# Minibinder design against an Actinomycetes glutamine cyclotransferase

The target is glutamine cyclotransferase from Actinomycetes.

Target sequence: MFERVRRAAGAVLAAALLLASRPPADRAPDDPAGRAMGGRQAAAHRVEHLRVKVLKTLPHDPQAFTQGLEMAGATLYESTGLSGASSVRAGPPGQPPAARVALSAPLFGEGITVLGRTLWQLTWRNRTAIERDAKTLAELRRVPYADDGWGVCLQRARHRLVTSDGSSRLTFRDPRSLAKTGEVAVTEEGRPVTELNELECVGAAVYANVLPTDRIVRIDPATGAVTASIDASGLLRDDERVPGATLNGIAAVPGTDQFLITGKFWPRMFRVALVPA

Starting binder sequence: MERITRVIVFPFPLNDDEDVKALLALVYDEDNPNKPEGVFIFKRDATEEEIREFLRKQIFKGFDFDNLEFEE

Computed backbone of the complex, before any changes:
């Protein structure tokens, strides 16, 4: 006999519905066609080799299947996935969230980014994105979203969103409508970097998790070139690794050059500096 | 329809109460072997056959449930 466990994922019926209704995924092969943009990226950028230096360790909800992470002011926003277990949460880092909203099945929560009074939460394979009130997390509206949602972040100076979908491309979008306005192929020394996942925009750079690795890449979105490879290995002890517990979630700490990083099902979050490897 | 390629079942604590444990099943398809789409939750004492029987009912054909993985 199968029963829900109280307050856990609540996921059995939701996951079943999602599996029953999944359309075929249409993912373009990672074939950048050899355009001038690809060649220009490889020639223009040396890749820095960095590692994370842990400055502080904080609690993280081990049931959170982290898909989005972003600070706005002193508030940490987190979006979690898995159909029937998805949520969005906001609060001080390392503390119980001040606000939390569950997503109804079959929604699979993905990347999140704050636009002042509102935020966007993407979804995976649900063909929808959710606009929310940034304080209460209450859903304000849903918009059609034809692509798979993975990561999202806001480039404030360019007034545009950057999104990922697990391919080797970043897509640029209008922050009000989410309409695609451009894209760039991401390469590291001329080779495509696939499985681009959670994103964080910092100045002119985009940081990305690379699923399922312990690597973060810093990307110049103007060219698509990786400008740094960041080693985040060794953070989780072996006895803390459950299946699916991959590195995901990058949040810049406002007013510093530091980040909060975590992972899916991770019991900890880490405040880190990036230093030479 | 995406073909299911892997289902893995493992023990998992279900909240901040260490005494409340479950078995999670993560479900992967051919589209992305590194990203599970679905999750199922079972009581800690659910047997492998009870889990297999339940998942057959929930997951459409195309997966050989003799290949269900269980992790300690």

All structures and mutation effects described here are computer predictions, and none has been measured.

## The strands facing target Gln63 and Phe265

The first mutant changes the binder's methionine 1 to leucine, phenylalanine 12 to isoleucine and leucine 24 to phenylalanine, and it scores above the starting design. Ile12, in the first strand, keeps the contacts with target Gln63 and Phe265 and adds Pro62. Phe24, in the second strand, still meets target Phe265 and now reaches Gln63. As the binder shifts, its Phe10 gains target Phe265 and its Pro13 gains target Pro62, while position 1 has no stable contact before or after. Moving the aromatic ring between strands may fit this patch more closely, though no mutation is tested alone. All three carry forward in the current lead.

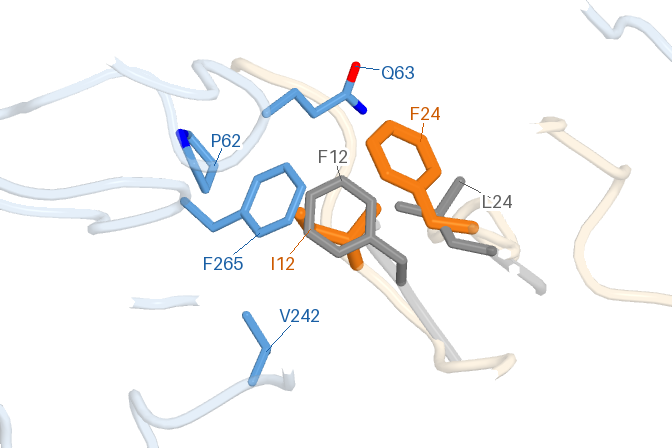
Phenylalanine 12 to isoleucine and leucine 24 to phenylalanine near target Pro62, Gln63 and Phe265, with old side chains gray, new ones orange and target residues blue. These views use one predicted model apiece and draw its polar contacts as dashes; the text counts only contacts that most of the models share.

Changing phenylalanine 10 to tyrosine, phenylalanine 24 to isoleucine and lysine 35 to tyrosine is predicted to weaken binding greatly, and no reliable complex emerges. In the lead, both phenylalanines rest on target Phe265. Binder Lys35, in a loop, lies against target Phe108, Trp124 and Trp150 and forms a salt bridge with Glu110. Lysine suits such a site, offering a hydrocarbon stem to the rings and a charged tip to the acid. Losing that charge is a plausible cause, but the other mutations may contribute.

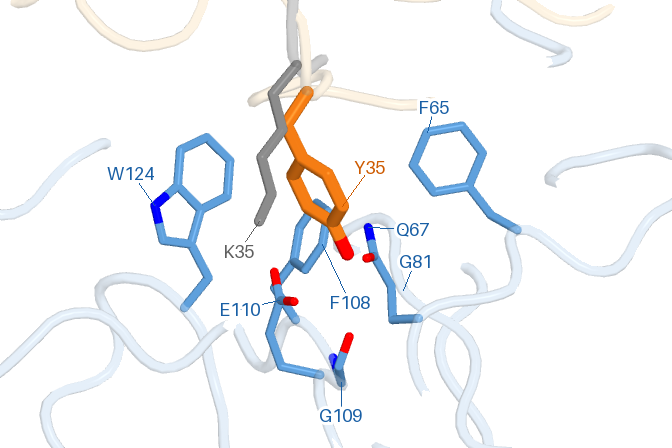
Lysine 35 to tyrosine, overlaid on the lead's pose near target Phe108, Glu110 and Trp124.

## The loop and third strand near target Trp124

With asparagine 32 changed to serine, the binder scores about level with the current lead. This loop asparagine only grazes target Arg125, Trp150 and Glu195, whereas serine settles against Trp124 in a shifted pose. The new contact brings no evident benefit, and Asn32 stays.

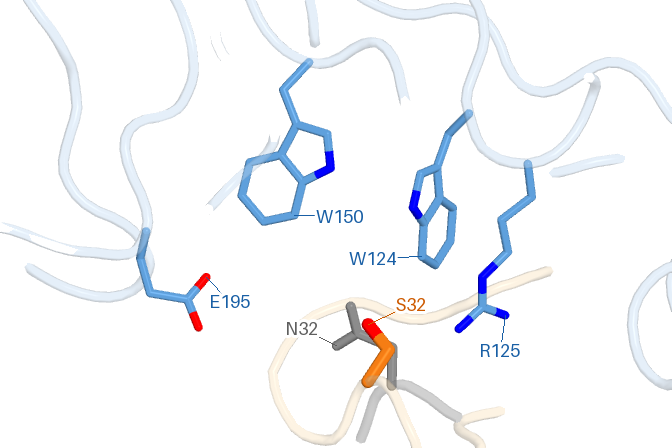
Asparagine 32 to serine beside target Trp124, Arg125, Trp150 and Glu195.

A mutant combining phenylalanine 10 to methionine, glutamate 37 to alanine and glutamate 50 to lysine scores below the current lead. Met10 keeps the ring's partners, target Val242, Pro243 and Phe265. Ala37, in the third strand, still touches target Trp124 but loses the salt bridges to Arg7 and Arg125, the packing on Arg7 and a backbone hydrogen bond with Ser83. In the helix, position 50 loses target Phe2. The binder moves, and new contacts from its Asp31 and Asn32 apparently fail to compensate. The decline cannot be assigned to one mutation.

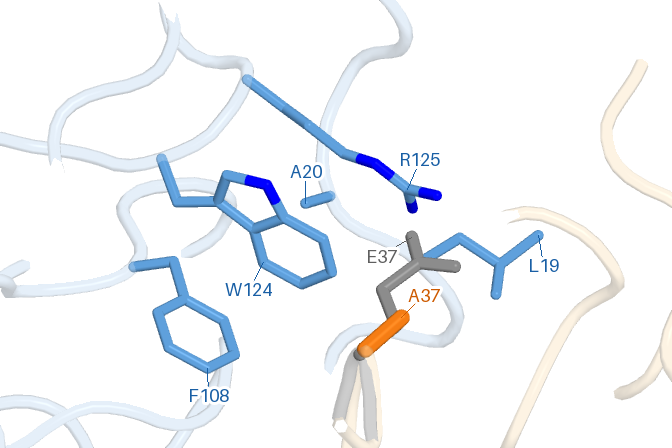
Glutamate 37 to alanine near target Phe108, Trp124 and Arg125, with the lead overlaid on the new pose.

Predicted binding weakens sharply when asparagine 34 to isoleucine, isoleucine 41 to histidine and phenylalanine 60 to tyrosine are made together. In the lead, loop residue Asn34 sits against target Leu211 and Pro212, third-strand Ile41 brushes target Glu3 and Arg4, and Phe60 has no lasting target contact. The mutant has no dependable pose to inspect. A branched residue might strain the loop next to binder Lys35, or the other changes might disturb the fold.

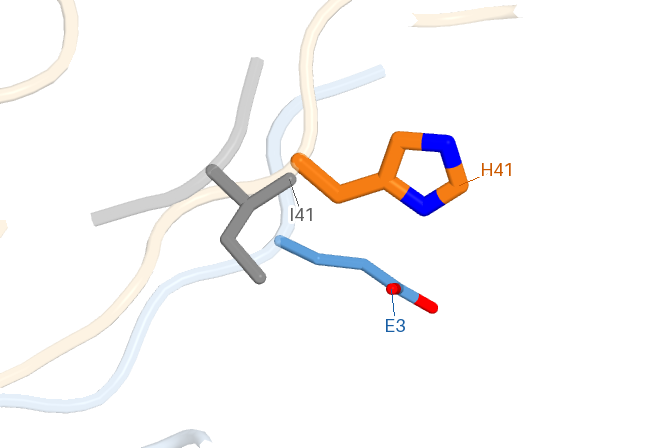
Isoleucine 41 to histidine, overlaid on the lead's pose beside target Glu3.

## The interface rim and target Arg125

Proline 13 to alanine, paired with lysine 43 to arginine, leaves predicted binding essentially unchanged. Ala13 gives up packing on target Pro62 but preserves the hydrogen bond to Gln63, which comes from the binder's backbone. Loop position 43 trades target Met1 for glancing contacts with Ala8, Ala9 and Gly10, and binder Asn32 meets target Trp124 as the pose adjusts. Both positions appear tolerant, and neither mutation is kept.

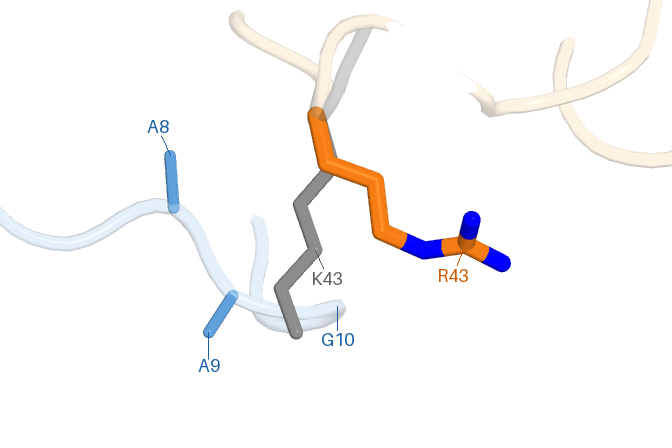
Lysine 43 to arginine near target Ala8, Ala9 and Gly10, with the lead overlaid on the new pose.

The mutant carrying leucine 1 to serine, aspartate 29 to isoleucine and alanine 46 to valine scores far below the current lead and cannot be placed with confidence. In the lead, Leu1 makes no consistent target contact and Ala46 only skims target Phe2, but second-strand Asp29 forms a salt bridge with target Arg125. Isoleucine cannot pair with that charge, making it the likeliest culprit, although its effect is not isolated.

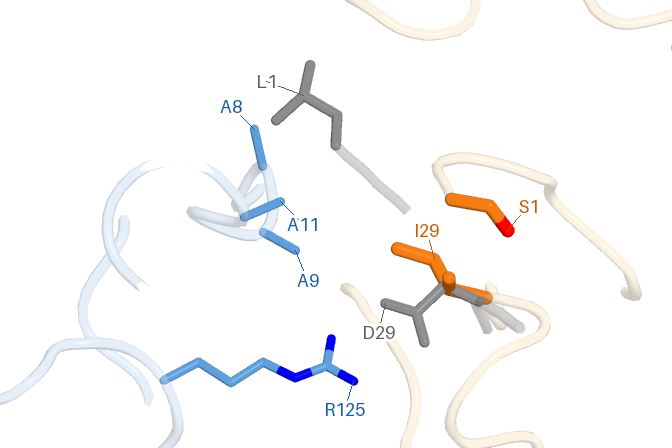
Aspartate 29 to isoleucine and leucine 1 to serine, overlaid on the lead's pose with target Ala8, Ala9, Ala11 and Arg125.

On its own, aspartate 29 to glutamate is predicted to weaken binding. The salt bridge with target Arg125 survives, while the binder shifts and its Asn32 picks up target Trp124. The contacts do not explain the loss, but the longer side chain may hold the partners at a less favorable spacing. Charge alone seems insufficient here, and the lead retains aspartate.

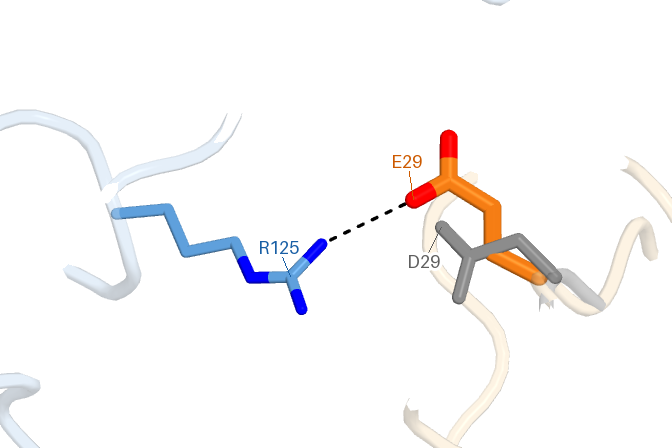
Aspartate 29 to glutamate beside target Arg125, with the lead overlaid on the new pose.

## Around target Ser83 and Gln63

Glycine 38 to methionine, together with glutamine 58 to lysine, is predicted to strengthen binding. Third-strand Gly38 hardly reaches target Leu82 and Ser83, whereas methionine lies against Ser83 in a shifted pose. In the helix, Gln58 lightly touches target Arg4 and Arg6, and Lys58 has no persistent contact in this model. Methionine may fill empty space and steady the strand, since glycine is a poor strand former, but the credit belongs to the pair. Both enter the current lead.

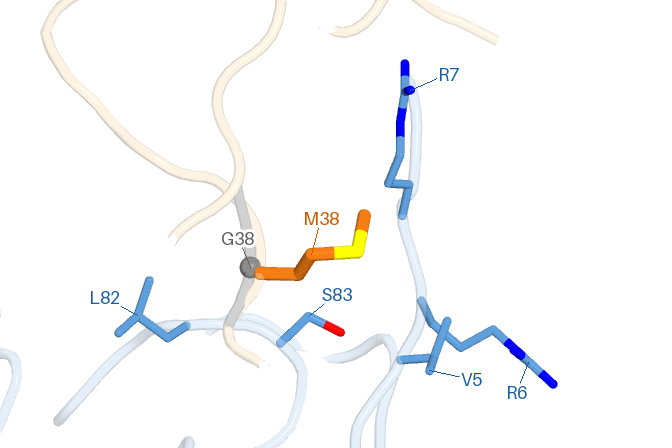
Glycine 38 to methionine among target Val5, Arg6, Arg7, Leu82 and Ser83.

The single mutation alanine 22 to glutamate scores above this new lead. From the second strand, alanine scarcely reaches target Gln63, while glutamate forms a hydrogen bond with it. A carboxylate is a good acceptor for a glutamine amide, so this bond probably accounts for the gain. Glu22 is carried forward.

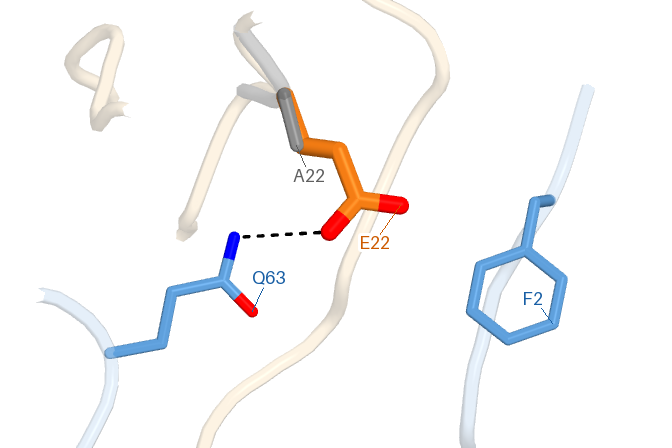
Alanine 22 to glutamate with target Gln63 and Phe2.

Glutamate 37 to alanine, now made alone, scores on a par with the current lead. Alanine loses the contact with target Ala8 and the salt bridge to Arg125, but keeps Trp124 and, this time, the backbone hydrogen bond with Ser83. In the shifted pose, binder Asp31 takes over the pairing with target Arg125, and binder Asn32 exchanges target Trp124 for a hydrogen bond to Glu195. The glutamate therefore looks dispensable in this background, which cautions against blaming its removal alone for the earlier decline. The lead keeps Glu37.

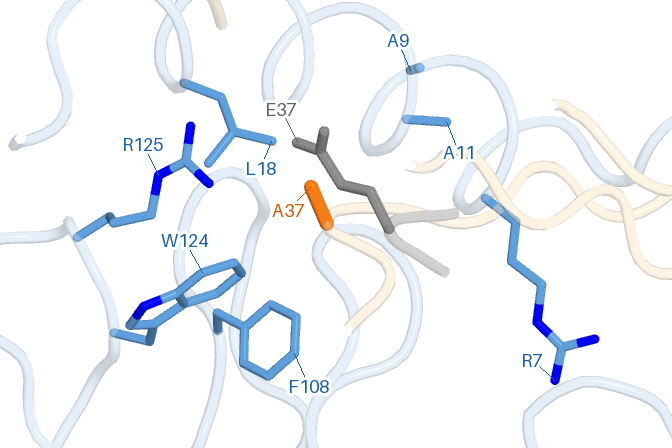
Glutamate 37 to alanine near target Arg7, Phe108, Trp124 and Arg125.

Combining tyrosine 28 to valine, proline 36 to threonine and methionine 38 to phenylalanine greatly weakens predicted binding, leaving no trustworthy pose. In the lead, Tyr28 has only a faint contact with target Gly244, Pro36 nestles against target Phe65 and Leu82, and Met38 lies along target Arg6, Arg7 and Ser83. Replacing proline could loosen the loop that presents binder Lys35, and a rigid ring may not fit where flexible methionine does. These possibilities remain unresolved.

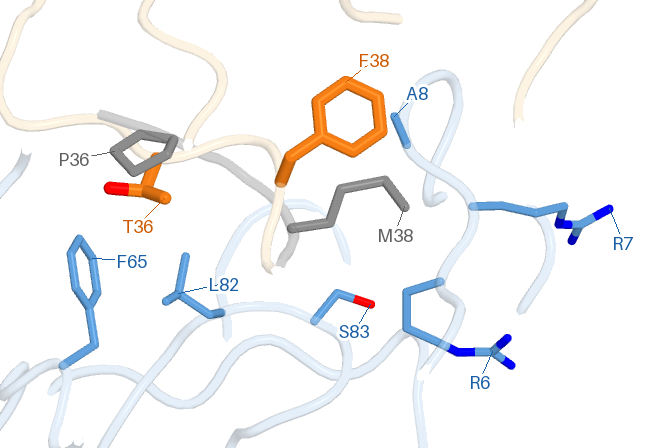
Methionine 38 to phenylalanine and proline 36 to threonine, overlaid on the lead's pose near target Arg6, Arg7, Phe65, Leu82 and Ser83.

## Peripheral binder loops

Glycine 62 to histidine makes no appreciable difference to predicted binding. The pose shifts, but neither residue engages the target steadily from this loop, which fits the neutral result. The mutation is not adopted.

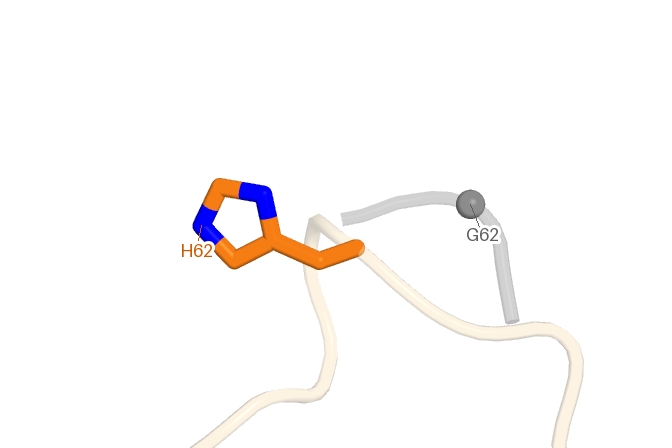
Glycine 62 to histidine, with no target residue close enough to be drawn.

Retested in the current lead, asparagine 32 to serine again scores about the same. Both side chains now rest on target Trp124, suggesting that either small polar residue will serve. Asn32 remains.

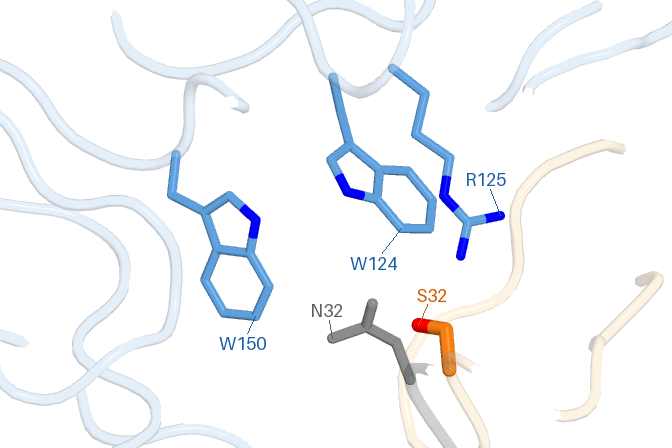
Asparagine 32 to serine near target Trp124, Arg125 and Trp150.

## The resulting interface

The best design is the lead that gained Glu22, and it also carries Leu1, Ile12, Phe24, Met38 and Lys58. It scores far above the starting design, with a confidently predicted interface.

Final binder sequence: LERITRVIVFPIPLNDDEDVKELFALVYDEDNPNKPEMVFIFKRDATEEEIREFLRKKIFKGFDFDNLEFEE

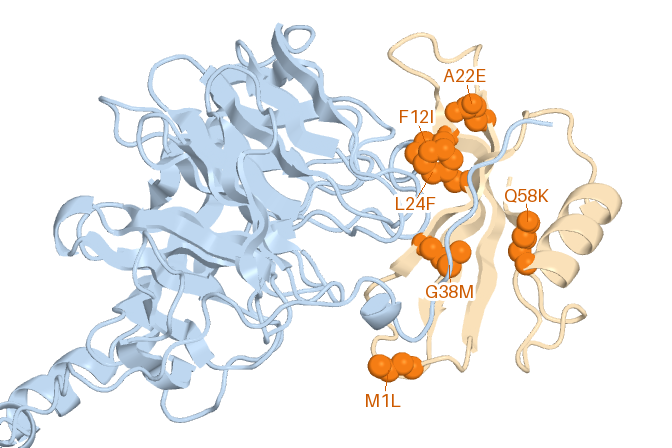
The whole final complex, with the target pale blue, the binder pale orange and side chains that differ from the start as orange spheres.

The predictions favor a nonpolar strand face, made of binder Ile8, Phe10, Ile12, Phe24 and Leu26, over the target patch that includes Pro62, Pro243 and Phe265. Beside it, they favor a hydrogen bond acceptor long enough to reach target Gln63, as binder Glu22 does.

They also favor the short acid Asp29 opposite target Arg125, and a loop in which Lys35 passes the target's aromatic rings to reach Glu110 while Pro36 covers target Phe65 and Leu82. In the third strand, flexible Met38 lies against target Ser83, with which binder residues 37 and 39 form backbone hydrogen bonds. Binder positions 32, 37 and 62 tolerate the substitutions tried singly.

The clearest change to avoid is lengthening Asp29 to glutamate. Removing the charge at binder position 29 or 35, replacing Asn34 or Pro36, or putting a ring at position 38 also looks risky in these models, though that evidence comes only from mutants with several changes.